# Tuning a minibinder against the DNA mismatch endonuclease Vsr

The target was Vsr, a bacterial endonuclease that nicks DNA at T:G mismatches. Its binding site was mostly helical, combining a stretch near the N-terminus with a cluster of aromatic side chains bordered by charged residues.

Target sequence: MARDPQITHKIMSSVKSKDTRPEIALRKALWGMGLRYRINYKQIPGKPDVVFTKARIAVFCDGDYWHGHNWAIRGLKSLDEELSHYSEFWSNKIRGNINRDETVNNELTNMGWHVIRVWESDIKADVMRCASDIKQIYKSHSKSANRRLK

Starting binder, 71 residues: NFTEDQQLLIEFMAAGASGLLEAKLAEKGVSKEEFKQIVENNSDFVELVLRKMSDEDRDKGFMAFNEIFKQ

The two are predicted to dock like this:
């Protein structure tokens, strides 16, 4: 019943920083695995959450609600089914964000960057798996300059 | 410091998460039309708020907002 003042105070405190708990957890896991990266790297589009400049990898931590993944979490069959339950305003906002993500991905790829997008829900479920997957890609890109056949 | 609209949106989202959104709107003297306008003008901030909430509170708060928009 009287939960909304407690929720209000939590929100006020948390929004003073743009960093999310999953984003922070992922960064700590990557750092603990020996990876070194930049944050707030403004020299490439899209404001990636983690940037490996030498390997040219841009990592985004995407919120499931705004980037069109909530349908999978809820066990619906498609994004269209999820959006059919929402007002036109929210549907258009979500579709717009997905289109912007695609535009950013294309821009980065055209600049020679590899793009990794990780759902915040996946990070919450198993941050070490997410970090390990990123490390594997990082190793592959570092070895690309001294390529070995697989 | 938050703008007046940002402060209202935090309170509305928290109320939505608690099943109290319509009561909070009435308390603040904000019509459903005014609420929609505030949300529409501040959608990036609403996204930030949603990303910072617990999963349960986020789901409840978002659906409460969505229900007003469907009216």
């Amino acid at each position: 019943m009287a939960r909304d003042p407690q929720i209000t105070h939590k929100i006020m405190s948390s929004v003073k920083s743009k960093d999310t708990r999953p984003e922070i957890a992922l960064r700590k896991a990557l750092w603990g695995m020996g990876l070194r990266y930049r944050i707030n790297y403004k020299q490439i589009p899209g404001k990636p959450d983690v940037v490996f400049t030498k390997a040219r990898i841009a990592v985004f931590c995407d919120g499931d609600y705004w980037h069109g993944h909530n349908w999978a979490i809820r066990g619906l069959k498609s994004l269209d089914e999820e959006l059919s339950h929402y007002s036109e305003f929210w549907s258009n906002k979500i579709r717009g964000n997905i289109n912007r993500d695609e535009t950013v991905n294309n821009e980065l790829t055209n600049m020679g960057w590899h793009v990794i997008r990780v759902w915040e829900s996946d990070i919450k479920a198993d941050v070490m798996r997410c970090a390990s997957d990123i490390k594997q890609i990082y190793k592959s890109h570092s070895k690309s300059a001294n390529r070995r056949l697989k | 410091n938050f703008t007046e609209d940002q402060q209202l949106l935090i309170e509305f989202m928290a109320a939505g998460a608690s099943g109290l959104l319509e009561a909070k709107l009435a308390e603040k003297g904000v019509s459903k039309e005014e609420f929609k306008q505030i949300v529409e003008n501040n959608s990036d901030f609403v996204e930030l708020v949603l990303r910072k909430m617990s999963d349960e509170d986020r789901d409840k708060g978002f659906m409460a907002f969505n229900e007003i928009f469907k009216q």

At the outset, binder helix 1 lay against target Ile7, Thr8, Ile11 and Met12. Binder helices 3 and 4 covered target Tyr65, Trp66, Tyr86, Phe89 and Trp90, with salt bridges to target Lys93, Glu120 and Lys124.

All structures and effects on binding described here were computed, not measured. Each trial made replacements in the best binder so far, called the incumbent.

## Trial 1: glutamine in place of Ile10, isoleucine in place of Phe69

Predicted binding after these replacements was worse than that of the starting design, which remained the incumbent. In binder helix 1, Ile10 had nestled against target Thr8, Ile11 and Met12, whereas the polar glutamine found no lasting partner. In helix 4, isoleucine kept the old phenylalanine's contact with target Trp90 but lost Phe89. Both changes reduced nonpolar packing, so either could have been responsible.

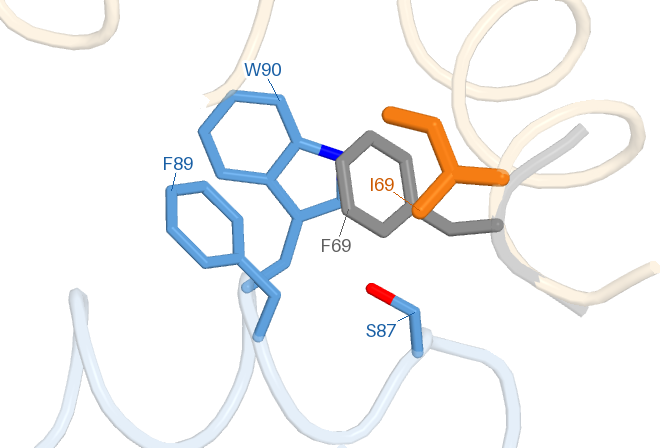
Isoleucine in place of binder Phe69, with the old side chain gray, the new one orange, and target Ser87, Phe89 and Trp90 blue. The close-ups each come from a single predicted structure, whose polar contacts are dashed; only those that persist from model to model count as bonds in the text.

## Trial 2: glutamine in place of Leu20, histidine in place of Asp59

Once these were introduced, the design became a tighter binder in the prediction, and both were carried forward. In binder helix 4, His59 preserved the aspartate's hydrogen bond to target Tyr65 and gave up packing there, instead lying against target Arg74 and hydrogen bonding to it. Binder Leu20, in helix 2, had only grazed the target, and glutamine made no stable contact. The histidine looked the likelier contributor, though it was not tested alone.

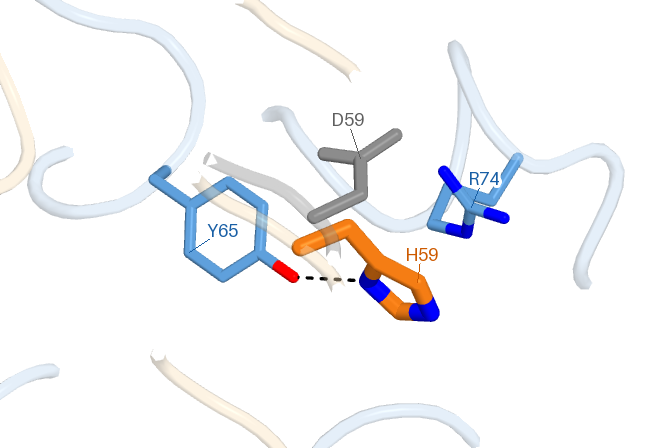
Histidine in place of binder Asp59, with target Tyr65 and Arg74.

## Trial 3: serine in place of Lys52, methionine in place of Phe69

For this pair, binding was expected to hold, and the incumbent stayed. Binder Lys52 had reached from helix 3 to hydrogen bond with the backbone of target Ser17 and Asp19, while the short serine only touched target Ser14. Binder Glu47 also exchanged its bonds to target Lys93 and Asn97 for one to Trp66. Methionine still covered target Phe89 and Trp90, and a new salt bridge from binder Arg51 to target Glu23 may have helped offset the losses.

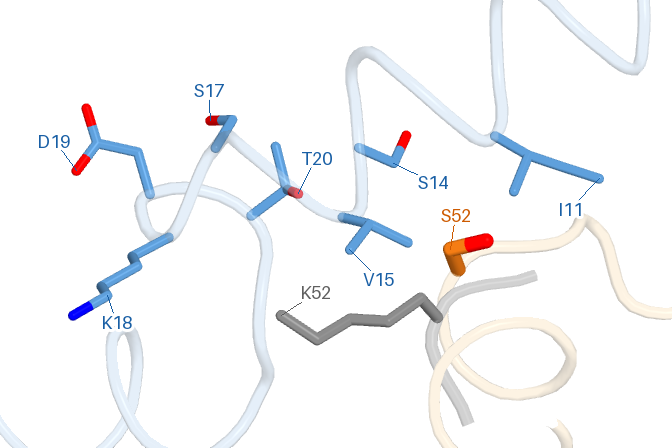
Serine in place of binder Lys52, with target Ser14, Val15, Ser17 and Asp19.

## Trial 4: leucine in place of Ala14, aspartate in place of Glu47

The modelled interface with these replacements was likely worse than the incumbent's. Leucine in helix 1 reached target Arg3 but lost the alanine's contacts with Asp4 and Ile7. In helix 3, aspartate stayed against target Trp66 but dropped the salt bridge to Lys93 and the hydrogen bond to Asn97. It has glutamate's charge but is one carbon shorter, so reach may have mattered.

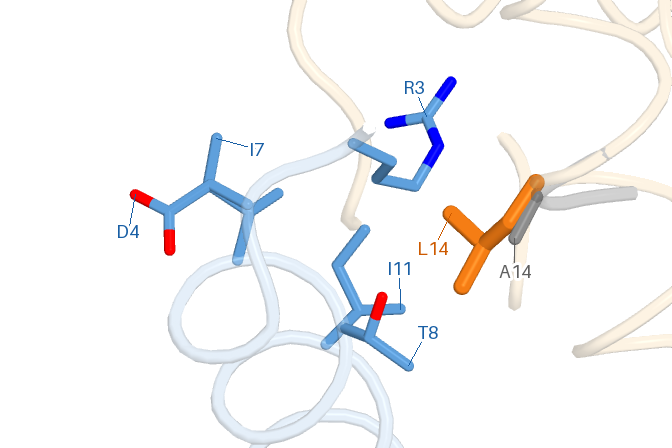
Leucine in place of binder Ala14, with target Arg3, Asp4, Ile7 and Thr8.

## Trial 5: tryptophan in place of His59, glutamate in place of Asn66

The calculations indicated that these helix 4 replacements strongly disfavored complex formation. Tryptophan still leaned on target Arg74, but without the histidine's hydrogen bonds. Glutamate bonded to target Ser87 and Trp90 while losing the backbone of His85. Asparagine's amide can donate a hydrogen bond to a backbone carbonyl and a carboxylate cannot, which may explain part of the drop.

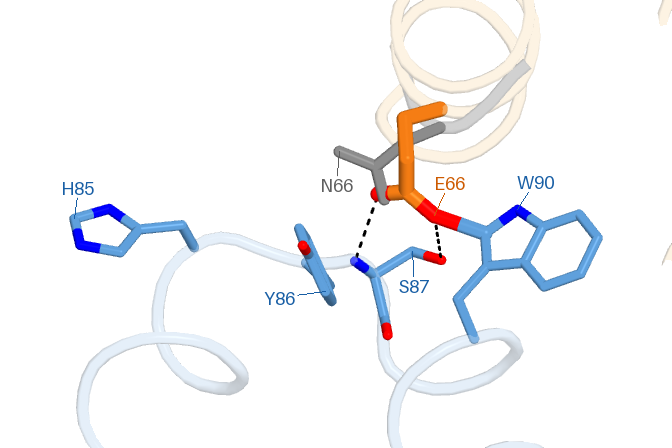
Glutamate in place of binder Asn66, with target His85, Tyr86, Ser87 and Trp90.

## Trial 6: leucine in place of Phe45, tyrosine in place of Leu50

Computed binding after these helix 3 replacements was worse than the incumbent's. The smaller leucine no longer held onto target Val15, while tyrosine rested on target Trp66 as its predecessor had, gaining no partner. Binder Asp55 also switched its salt bridge from target Lys124 to Arg74. The lost packing on target Val15 was one plausible cost.

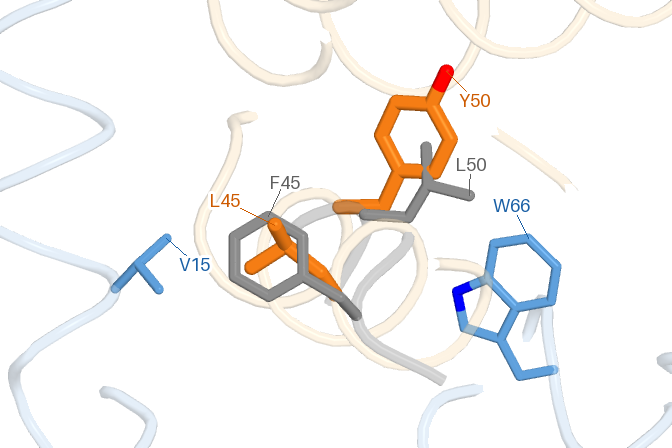
Tyrosine in place of binder Leu50 and leucine in place of Phe45, with target Val15 and Trp66.

## Trial 7: tryptophan in place of Ser43, glutamine in place of Arg51

With these in helix 3, the design became a weaker predicted binder. Tryptophan spread across target Trp66, Phe89, Trp90 and Lys93, but that lysine lost its hydrogen bond from the serine and its salt bridges with binder Asp44 and Glu47. Glutamine reduced the arginine's salt bridge with target Glu120 to a hydrogen bond and let go of the Cys61 backbone. The added packing apparently did not repay the polar losses.

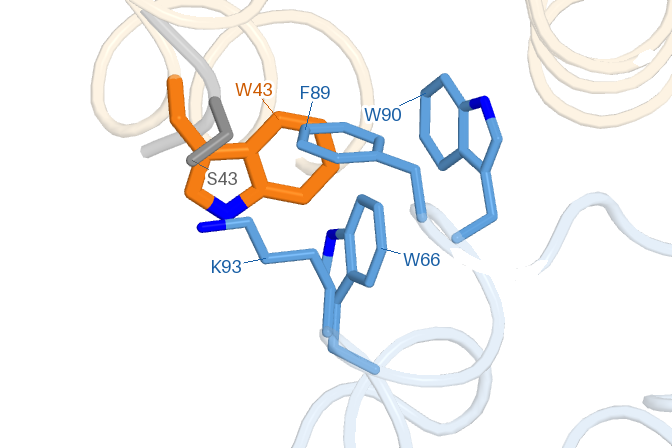
Tryptophan in place of binder Ser43, with target Trp66, Phe89, Trp90 and Lys93.

## Trial 8: glutamine in place of Ser43, tryptophan in place of Glu47

Here binding was expected to fall sharply. Glutamine touched target Lys93 without the serine's hydrogen bond, and tryptophan lay against target Gly63 and Trp66 without the glutamate's links to Lys93 and Asn97. Binder Asp44 lost its salt bridge too. Covering a lysine while removing its counter-charges is generally costly, and that may have happened here.

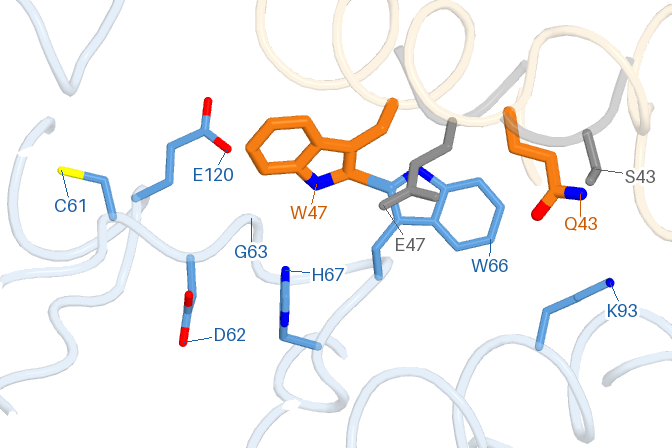
Tryptophan in place of binder Glu47 and glutamine in place of Ser43, with target Gly63, Trp66 and Lys93.

## Trial 9: asparagine in place of Val39, tyrosine in place of Asp44

The predicted interface for this helix 3 pair was likely far worse than the incumbent's. Valine had sat against target Trp90, which the polar asparagine hardly reached. Tyrosine abandoned the salt bridge to target Lys93 and touched target Lys47 instead. Binder Glu47 also lost target Lys93 and Asn97, so both packing and charge pairing probably suffered.

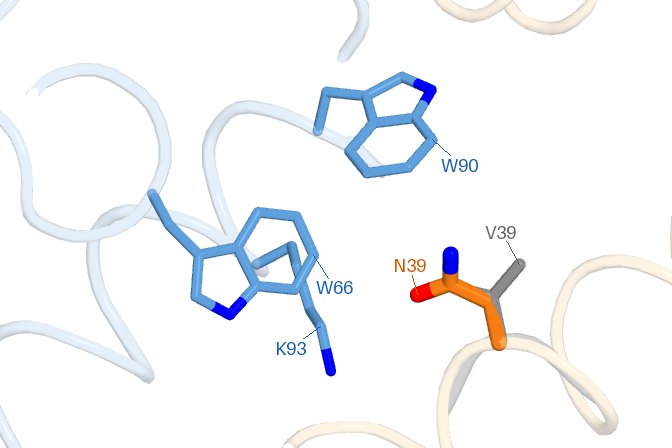
Asparagine in place of binder Val39, with the old binder overlaid on the new pose beside target Trp66, Trp90 and Lys93.

## Trial 10: tryptophan in place of Ser43, glutamine in place of Glu47

By calculation, these replacements disfavored complex formation. Tryptophan again reached target Phe89 and Trp90, although binder Val39 lost its own contact with the latter. Glutamine retained the hydrogen bond to target Asn97 but, being neutral, could not form a salt bridge with Lys93. Binder Asp44 also parted from that lysine, again suggesting that aromatic bulk was a poor exchange for its polar partners.

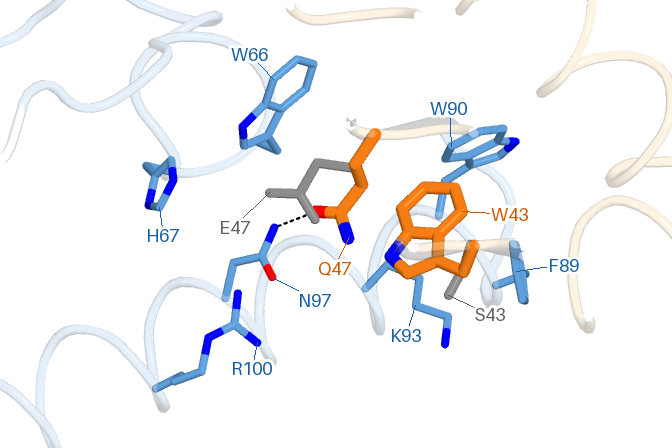
Glutamine in place of binder Glu47 and tryptophan in place of Ser43, with target Phe89, Trp90, Lys93 and Asn97.

## Trial 11: phenylalanine in place of Lys52, leucine in place of Met63

Binding after these replacements was predicted to be worse than the incumbent's. Phenylalanine kept the lysine's packing and added target Arg21, but could not hydrogen bond to the backbone of target Ser17 and Asp19. Leucine in helix 4 touched target Tyr86, as methionine had. Binder Glu47 lost its bonds to target Lys93 and Asn97. Since trial 3 tolerated the same losses, the contacts did not fully explain this result.

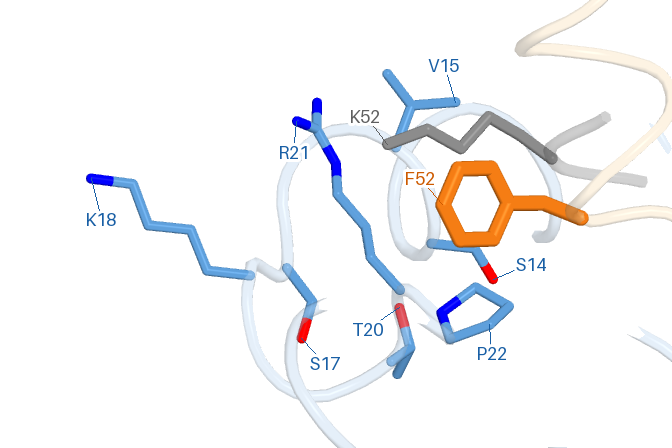
Phenylalanine in place of binder Lys52, with target Ser14, Val15, Thr20 and Arg21.

## Trial 12: alanine in place of Glu47, isoleucine in place of Asp55

Once these went in, the design became a much weaker binder as modelled. Alanine still touched target Trp66 but offered nothing to Lys93 or Asn97. Isoleucine in helix 4 gave up the salt bridge to target Lys124 and merely brushed Ile73. With the bridge from binder Asp44 also gone, lost charge pairing at both target lysines was a likely cause.

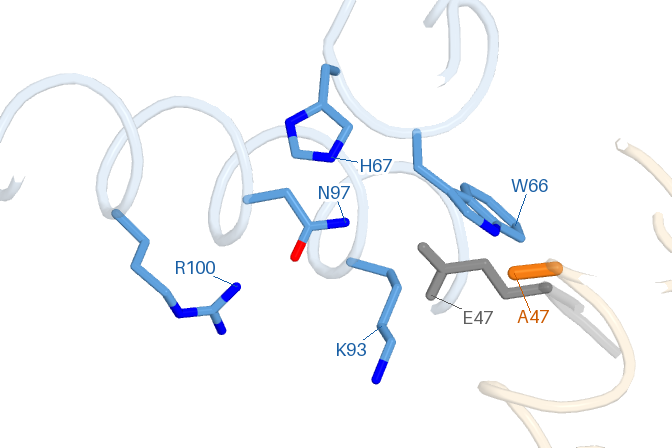
Alanine in place of binder Glu47, with target Trp66, Lys93 and Asn97.

## Trial 13: glutamate in place of Arg58, tryptophan in place of Phe69

For this helix 4 pair, binding was expected to rise, and both joined Gln20 and His59 in the incumbent. Glutamate kept the arginine's packing against target Tyr65 and added a hydrogen bond to Trp66, whose ring NH suits a carboxylate. The larger tryptophan still covered target Phe89 and Trp90 and extended to Ser87. Either replacement could have supplied the gain, which came even though binder Ser43 lost its hydrogen bond to target Lys93.

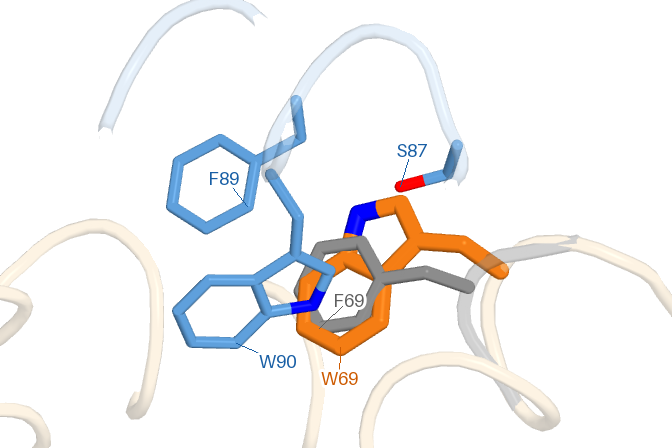
Tryptophan in place of binder Phe69, with target Ser87, Phe89 and Trp90.

## Trial 14: serine in place of Phe62, glycine in place of Asn66

The computed interface here was likely far worse than the new incumbent's. Binder Phe62 had sat among target Tyr65, Trp66, Tyr86 and Trp90, and binder Asn66 had hydrogen bonded to target His85 and Ser87. The variant could not be placed reliably, so its contacts were unknown. Removing a central ring probably hurt, and glycine may also have loosened helix 4.

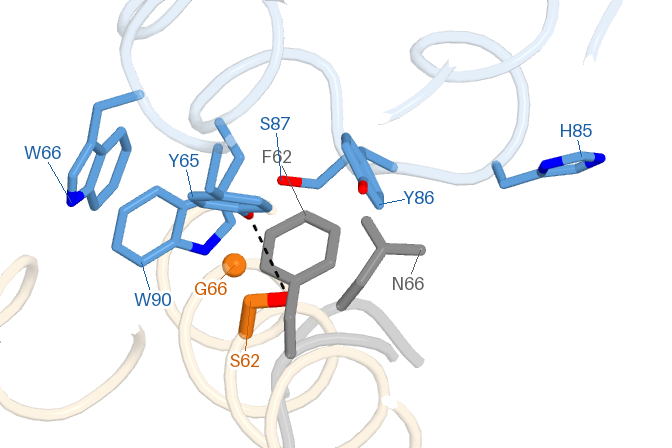
Serine in place of binder Phe62 and glycine in place of Asn66, with target Tyr65, Trp66, His85, Tyr86, Ser87 and Trp90.

## Trial 15: glutamine in place of both Arg51 and His59

The calculations indicated that the glutamines disfavored complex formation. Binder Arg51 had paired with target Glu23 and Glu120 and bonded to the Cys61 backbone, whereas its replacement only skimmed target Trp66. Binder Gln59 preserved the hydrogen bonds to target Tyr65 and Arg74, losing just the packing on the latter. That pointed to the missing positive charge as the larger cost, without isolating it.

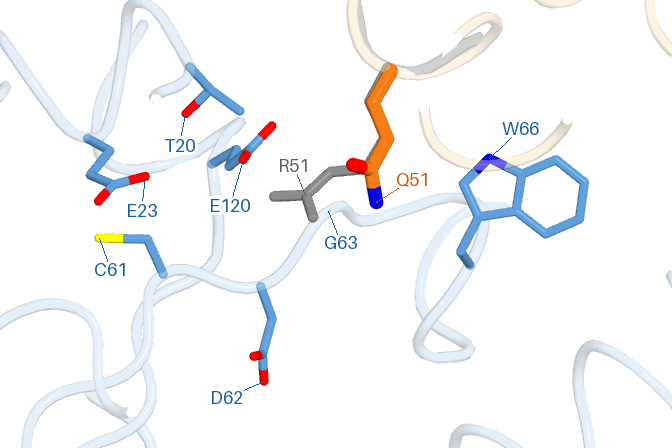
Glutamine in place of binder Arg51, with target Glu23, Cys61, Trp66 and Glu120.

## Trial 16: histidine in place of Met53, valine in place of Glu58

Predicted binding after these replacements was far below the incumbent's. Binder Met53, in the loop between helices 3 and 4, had rested on target Ile11, and the more polar histidine made only glancing contacts. Valine lost the glutamate's hold on target Tyr65 and Trp66. Contacts also changed at several unedited positions, suggesting that the binder had shifted on the site.

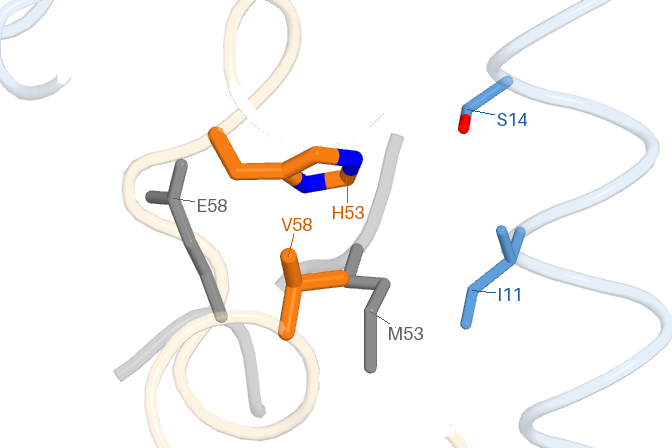
Histidine in place of binder Met53 and valine in place of Glu58, with the old binder overlaid on the new pose beside target Ile11 and Ser14.

## Trial 17: lysine in place of Arg51, asparagine in place of Lys52

With these introduced, the design became a weaker binder in the prediction. Lysine kept the salt bridge to target Glu120 but lost Glu23, Trp66 and the Cys61 backbone, perhaps because its single amino group cannot span partners as arginine's broad guanidinium can. Asparagine made none of the old lysine's hydrogen bonds to the target backbone, although the earlier serine variant had held up without them.

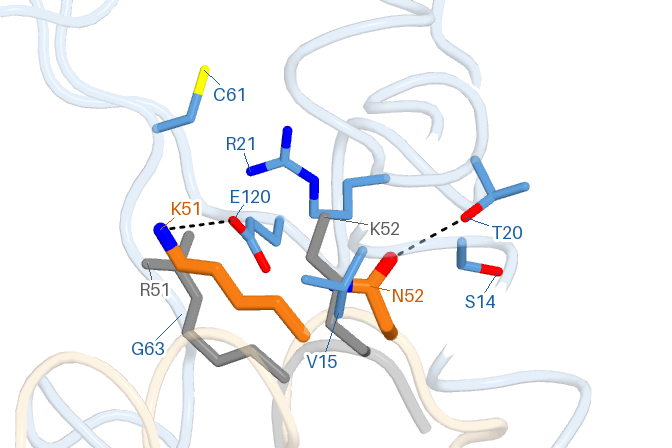
Asparagine in place of binder Lys52 and lysine in place of Arg51, with target Ser14, Val15, Arg21, Cys61 and Glu120.

## What Vsr wants from a binder

The best design came from trial 13 and was predicted to bind far better than the start. It carried glutamine in place of Leu20, glutamate in place of Arg58, histidine in place of Asp59 and tryptophan in place of Phe69.

Final sequence: NFTEDQQLLIEFMAAGASGQLEAKLAEKGVSKEEFKQIVENNSDFVELVLRKMSDEDEHKGFMAFNEIWKQ

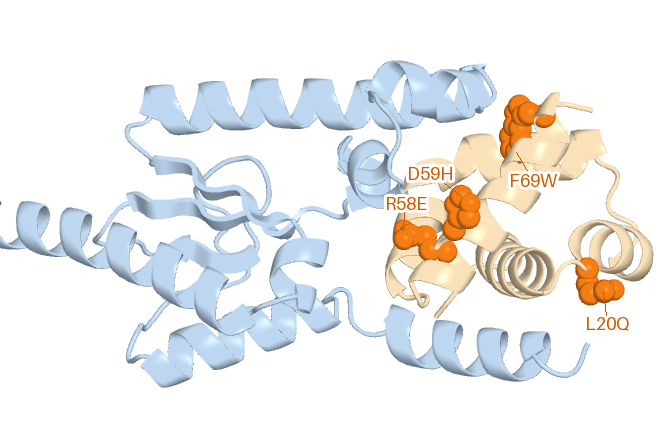
The final complex, with the target pale blue, the binder pale orange and side chains that differ from the start as orange spheres.

The predictions favored large rings at binder positions 62 and 69 against the target's aromatic cluster, supported by binder Val39. They also favored nonpolar side chains at binder positions 10, 45 and 53 along the target's N-terminal stretch.

Around that packing, the preferred designs matched polar partners closely. Binder Asp44 and Glu47 paired with target Lys93, binder Asp55 with target Lys124, and binder Arg51 with target Glu23 and Glu120. Binder Glu58, His59 and Asn66 supplied hydrogen bonds in and around the aromatic cluster.

Because replacements came in pairs, these individual preferences remained inferences. On that footing, the predictions argued against shortening or neutralizing binder Glu47, adding bulk at Ser43, replacing Arg51 even with lysine, or stripping down Phe62 and Asn66. Extra aromatic surface fared best at binder position 69, where it extended existing packing and left the salt bridges intact.